# Designing a nanobody against a Dopa 4,5-dioxygenase family protein

The target, from Alphaproteobacteria: MACFSDYHAHVYFDPSETEEAGALCMRMRDELGVAMGRVHARPVGPHPRGSCQMTIPADRIGAAIAWMMENRGHFTIFCHGNSGNDLDDHTRHVMWLGDSEALNLAQFGSNQSKM

The starting nanobody, with residues numbered sequentially along the chain: QVQLVESGGGLVQAGGSLRLSCAASGITFEKYAMAWYRQDPGKQRALVARIAVAGFADYDDSVKGRFTISRDNAKNTVHLQMNSLKPEDTAVYYCNARDSYTGYDYWGQGTQVTVSS

Computed backbone of the complex, before any changes:
């Protein structure tokens, strides 16, 4: 039973780290064949810092976790499953590589899907 | 100097098959994502198939089940097996290698595939 259609991994970074974080995400994209979003130098949505979203198909999540463990360095990565319930996906269906950080969850009070 | 040389294109009847090959030199091949793109007149190049460094393959929906991308790291080659060809598959096909650290794309010269009805 597949509870998640895919996963997001958000690489968090400070402004001075924007290029390095982008380079990490490009490596992940090309080494695993996963989709890379825009590199946001400022907080967007629920994210507490600059971020870049990686979208990971369910059949690649195992390889992606191993890759992130080996390669993330000092970057915190917030990973979550996508179930169709945004609040659950940002509170319950989560995995943190590095220290967890406070998310801005106010936008998820209506239980609407948002990616 | 990086070189990507395509071969295997040509004229084929609908329903037929072609196997495109791309020989790469001047790169550490096994560290590059490899892909095939197509270009129609007046349009941007469009992804047909990609094979990641780790070996995962992705396909445009229009070719799933008909085309197969593969790589041979010992021979520095990537292949596109094109089965059940349709006239709509007619295009110039380009080999692509992407440097995962810089994001830079290297391109071949292209090979023409023409599918007659």
């Amino acid at each position: 039973m597949a509870c998640f259609s895919d996963y997001h991994a958000h690489v968090y970074f400070d402004p001075s780290e924007t290029e390095e974080a982008g380079a990490l995400c490009m490596r992940m994209r090309d080494e695993l064949g996963v989709a890379m979003g825009r590199v946001h130098a400022r907080p967007v949505g629920p994210h507490p810092r600059g971020s870049c979203q990686m979208t990971i198909p369910a059949d690649r999540i195992g390889a992606a976790i191993a890759w992130m463990m080996e390669n993330r360095g000092h970057f915190t990565i917030f990973c979550h499953g996508n179930s169709g319930n945004d609040l659950d996906d940002h509170t319950r269906h989560v995995m943190w590589l590095g220290d967890s950080e406070a998310l801005n969850l106010a936008q998820f009070g209506s239980n609407q899907s948002k990616m | 100097q990086v070189q990507l040389v395509e071969s295997g294109g040509g004229l084929v009847q609908a329903g037929g098959s072609l196997r495109l090959s791309c020989a790469a030199s001047g790169i550490t091949f096994e560290k590059y994502a490899m892909a095939w793109y197509r270009q129609d007149p007046g349009k941007q190049r469009a992804l047909v198939a990609r094979i990641a460094v780790a070996g995962f393959a992705d396909y445009d929906d229009s070719v799933k089940g008909r085309f197969t991308i593969s790589r041979d790291n010992a021979k520095n080659t990537v292949h596109l097996q094109m089965n059940s060809l349709k006239p709509e598959d007619t295009a110039v096909y380009y080999c692509n290698a992407r440097d995962s650290y810089t994001g830079y794309d290297y391109w071949g010269q292209g090979t023409q595939v023409t599918v007659s009805s």

All structures and effects on binding are computed predictions rather than measurements.

## The CDR2 and CDR3 loops

Is the nanobody carrying D58N and G103F predicted to bind more strongly than the starting design? No, it appears to bind far more weakly. Binder D58, in CDR2, formed a salt bridge with target R60, while G103, in CDR3, had no lasting contact. The variant has no reliable pose, so neither mutation can be singled out. The starting design remains the incumbent, the best so far.

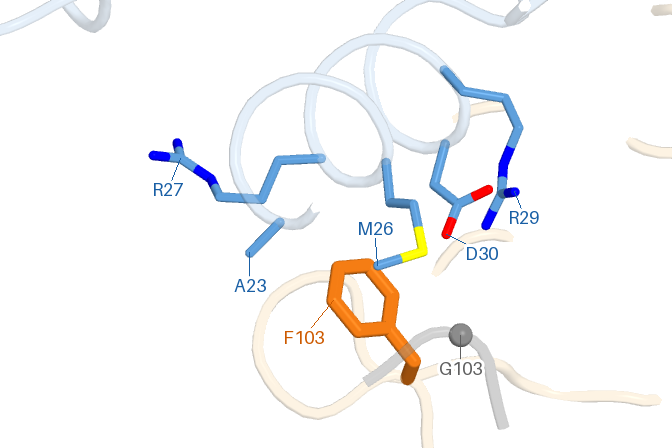
G103F near target A23, M26, R27 and D30, with the old side chain gray, the new one orange and target residues blue. Each close-up shows one of several predicted models, with close polar atoms joined by dashes; the text goes by what most predictions agree on, which may be fewer bonds.

How should the V53R and S100N design rank against the incumbent in predicted binding? Far below it. Binder V53 hydrogen-bonded to target D30, backbone to backbone, and rested against E31, while S100 only brushed the same helix. No convincing placement remains. Arginine may be too long for position 53, though its effect is not isolated.

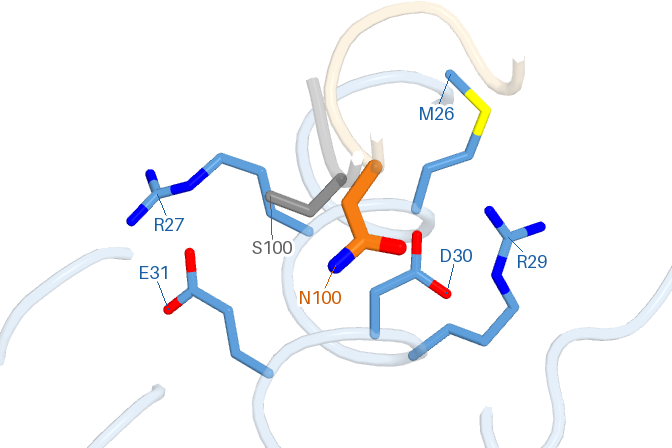
S100N laid onto the earlier pose, near target M26, R27, D30 and E31.

Does A57L gain or lose predicted affinity? It loses affinity and is dropped. In CDR2, alanine only grazed target R60, whereas leucine's backbone hydrogen-bonds to it. That added contact does not explain the loss.

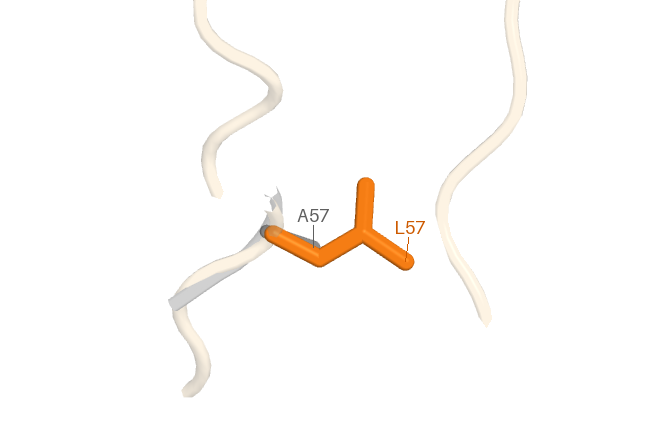
A57L, with no target residue close enough to draw.

Suppose F29V and D99N were present. Would the nanobody be a poorer binder? No, it is predicted to be a better one, and both mutations carry forward. Binder position 29, in CDR1, makes no consistent contact either way, and position 99, in CDR3, still just skims target D30. The contacts leave the gain unexplained.

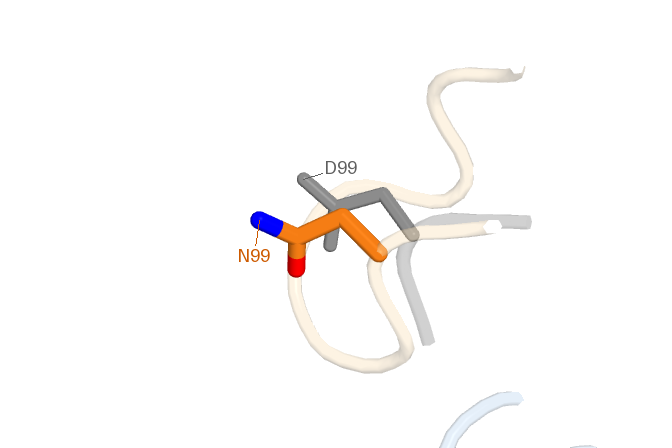
D99N, with no target residue near enough to show.

How does the design with V53K and D58Q stack up against the new incumbent on predicted binding? Far behind it. The model cannot settle on a complex. A long, charged lysine replaces the compact valine against target E31, and neutral glutamine cannot keep the salt bridge to R60. Either could contribute.

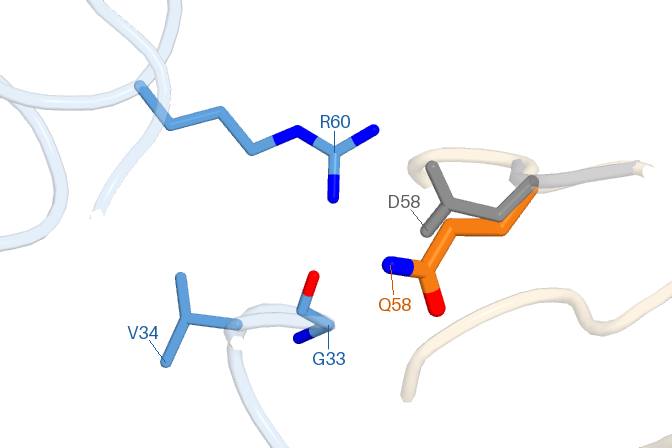
D58Q laid onto the earlier pose, beside target G33, V34 and R60.

## The CDR3 rim and the patch around target L32

Is Y104E predicted to bind more strongly? No, it appears comparable, and the incumbent stays. Neither tyrosine nor glutamate at this CDR3 position engages the target consistently, which probably explains why so different a side chain is tolerated.

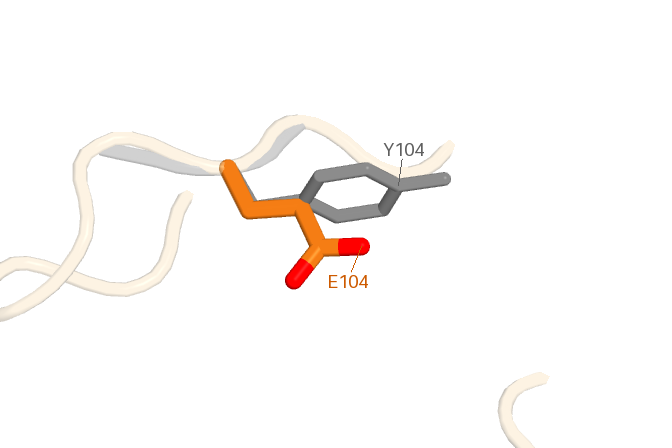
Y104E, with no target residue within drawing range.

Where should A52D rank in predicted binding? Far below the incumbent. Binder A52 sat against target L32, and with aspartate there is no dependable pose. A larger, charged group probably fits poorly against a leucine, especially with acidic D30 and E31 nearby.

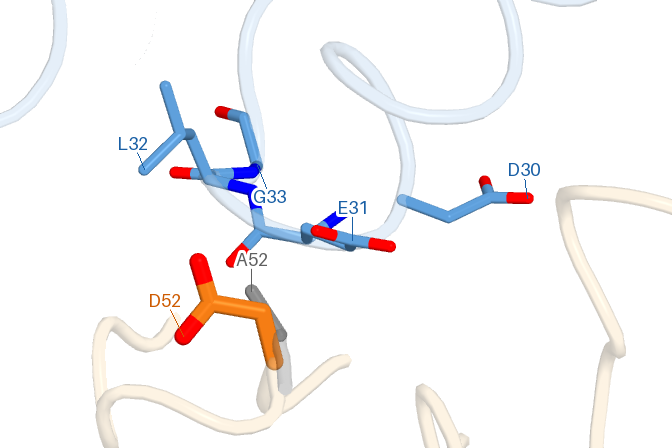
A52D laid onto the earlier pose, by target D30, E31, L32 and G33.

Do F56Y and R98K together gain or lose predicted affinity? Neither; it is about unchanged, and they are not kept. Binder F56 lay against target L32, R60 and A63, and tyrosine retains the first two. Binder R98 made a salt bridge with target D30 but sat near the like charge of R29; lysine hardly reaches D30. Binder S100 trades its hydrogen bond to E31 for contact with M26. Gains and losses may cancel.

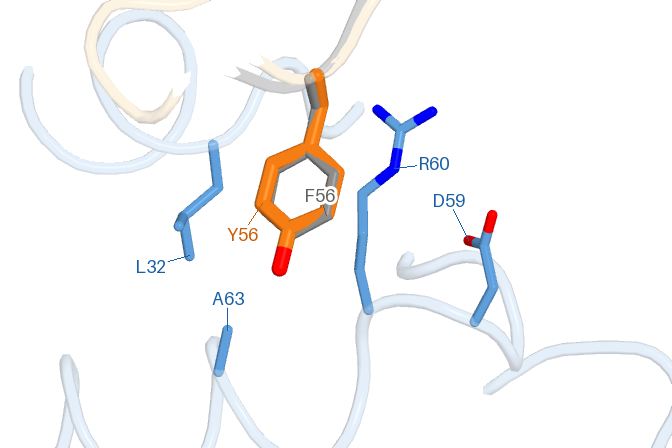
F56Y among target L32, D59, R60 and A63.

Suppose F56S, D58T and Y101W were present. Would predicted binding be poorer? Yes, far poorer, with no trustworthy pose. Serine removes the ring that covered target L32, threonine gives up the charge paired with R60, and tryptophan replaces a CDR3 tyrosine that both leaned on and hydrogen-bonded to R27. The three effects cannot be separated.

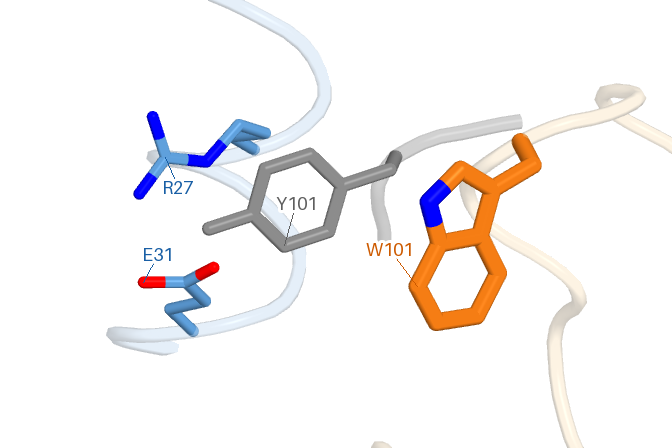
Y101W laid onto the earlier pose, next to target R27 and E31.

## Along the target helix

How does the design with A54L, G103F and D105E stack up on predicted binding? Ahead of the incumbent, so all three carry forward. Binder L54 keeps alanine's backbone hydrogen bond with target E31 and adds packing against E31 and L32. F103 now covers target A23 and M26, while position 105 stays out of contact. Binder R98 and S100 lose packing against D30. The new nonpolar contacts plausibly outweigh this, though no single mutation can be credited.

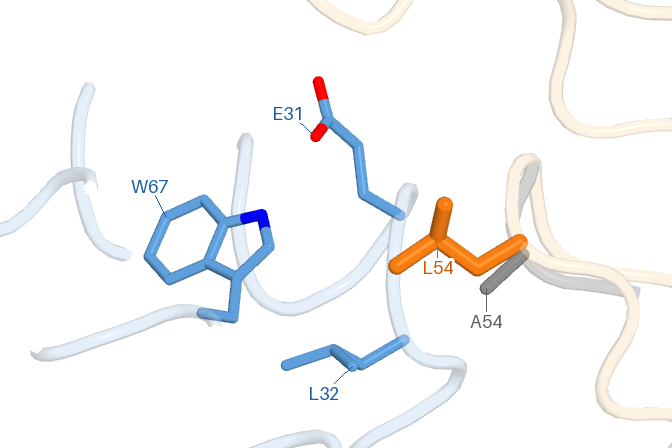
A54L near target E31, L32 and W67.

Is F103Y predicted to bind more strongly? No, it appears to bind more weakly than the new incumbent. The ring keeps target M26 but loses A23. Binder S100 also loses its hydrogen bond and packing with E31, while R98 settles against target R29. The added hydroxyl may suit this nonpolar patch poorly and shift the loop.

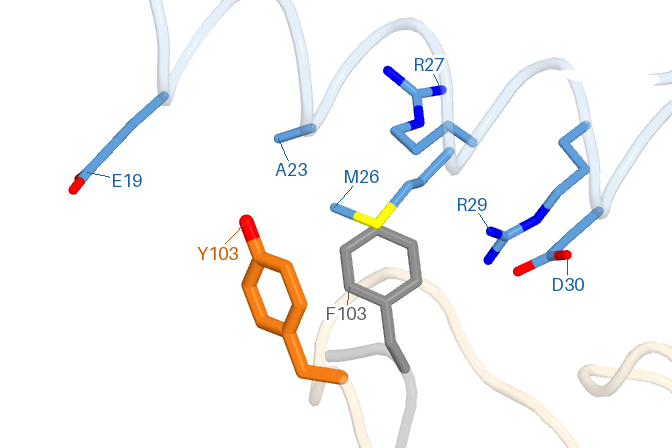
F103Y near target E19, A23, M26 and R27.

How should the design with A52L, F56V and D58L rank in predicted binding? Far below the incumbent, without a credible pose. Leucine may crowd the spot where binder A52 met target L32, valine offers less surface than F56 did to L32, R60 and A63, and L58 cannot pair with R60's charge. Their separate shares are unknown.

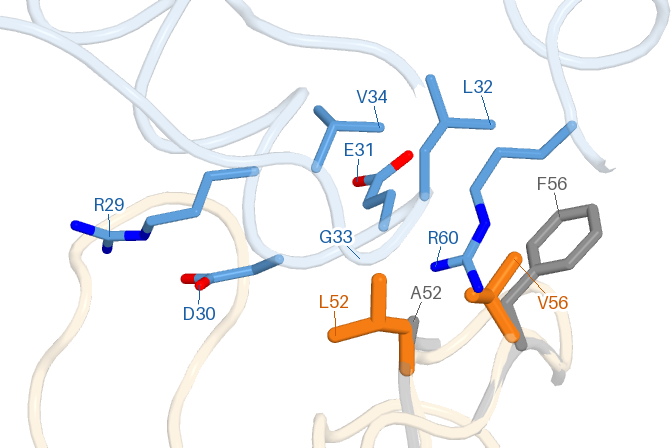
A52L and F56V laid onto the earlier pose, around target E31, L32, G33 and R60.

## Around target R60 and E31

Does D58N on its own gain or lose predicted affinity? It gains affinity and becomes the incumbent. The salt bridge gives way to two hydrogen bonds, one to target R60 and one to the backbone of G33, and binder A52 gains contact with E31. Asparagine's amide can donate as well as accept, which probably suits this site. D58N and G103F fared badly together in the first design, so their effect seems to depend on the surrounding mutations.

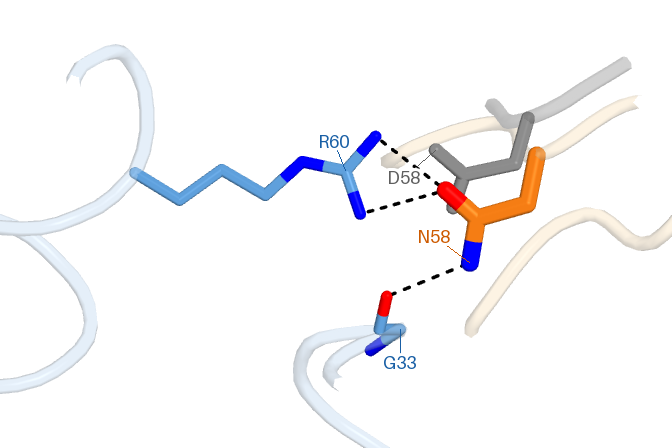
D58N beside target G33 and R60.

Suppose N58I and F103Y were present. Would predicted binding be poorer? Yes, far poorer. Isoleucine rests against target G33 but makes neither hydrogen bond, and Y103 has no stable hold on A23 or M26. Binder A57 loses its backbone bond to R60, A52 and S100 lose contacts with E31, and S100 and R98 turn to target M26 and R29. F103Y was unfavorable alone, and losing the amide probably adds to the cost.

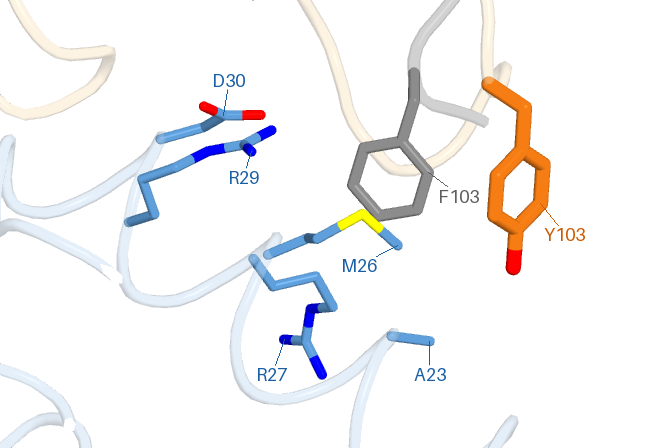
F103Y near target A23, M26, R27 and D30.

How does V53F stack up on predicted binding? Far behind the incumbent. Valine lay against target E31, with its backbone bonded to D30, and phenylalanine yields no reliable complex. Together with the arginine and lysine designs, this suggests that the position has little room for larger side chains.

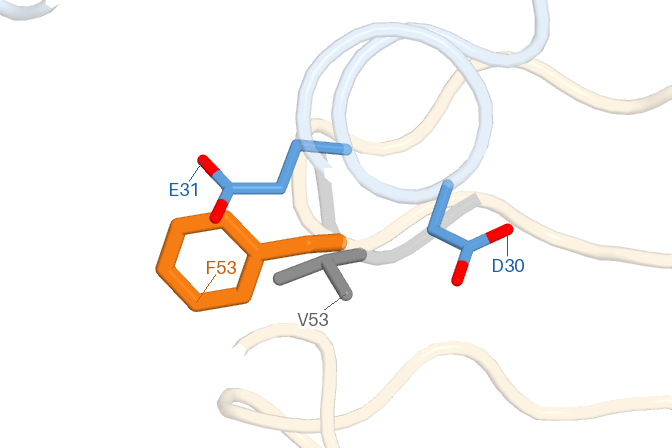
V53F next to target D30 and E31.

Is the design with A57P and N99D predicted to bind more strongly? No, it appears comparable, and the incumbent stands. Binder P57 preserves the backbone hydrogen bond to target R60, presumably through its carbonyl, and position 99 still only brushes D30.

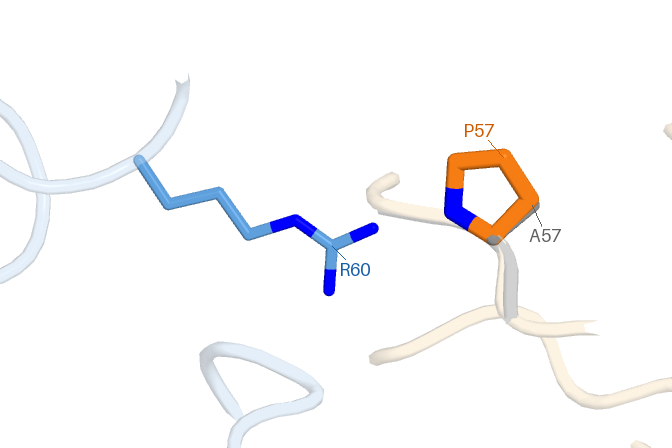
A57P beside target R60.

## What the target wants from a binder

The best design carries F29V, A54L, D58N, D99N, G103F and D105E. It has a confidently modelled interface and is predicted to bind far better than the start.

Its sequence: QVQLVESGGGLVQAGGSLRLSCAASGITVEKYAMAWYRQDPGKQRALVARIAVLGFANYDDSVKGRFTISRDNAKNTVHLQMNSLKPEDTAVYYCNARNSYTFYEYWGQGTQVTVSS

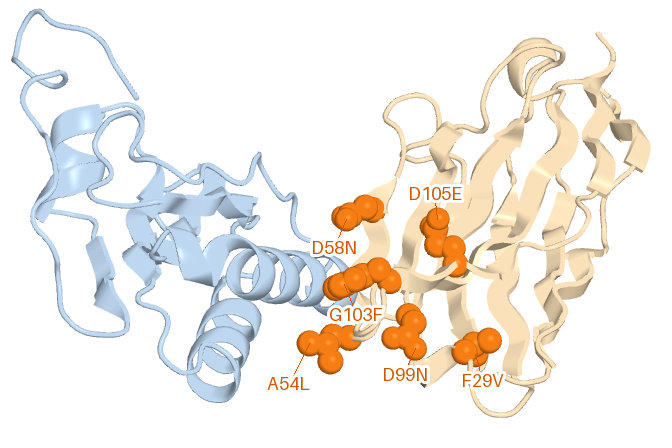
The final complex, with the target pale blue, the binder pale orange and side chains that differ from the start as orange spheres.

In CDR2, the predictions favor compact residues at 52 and 53, letting the backbones of 53 and 54 bond to target D30 and E31. Leucine at 54 and an aromatic ring at 56 cover target L32. Asparagine at 58 bridges target G33 and R60, while the backbone of 57 also holds R60.

In CDR3, they favor phenylalanine at 103 over target A23 and M26. The best design also keeps Y101 on target R27, S100 bonded to E31 and R98 paired with D30, although none of these three is tested alone. Binder A33, in CDR1, touches D30 too.

The predictions argue against aspartate at 52, bulk at 53, leucine at 57 and tyrosine at 103. Designs that lose the ring at 56 or put a nonpolar residue at 58 also fare badly, though always alongside other mutations.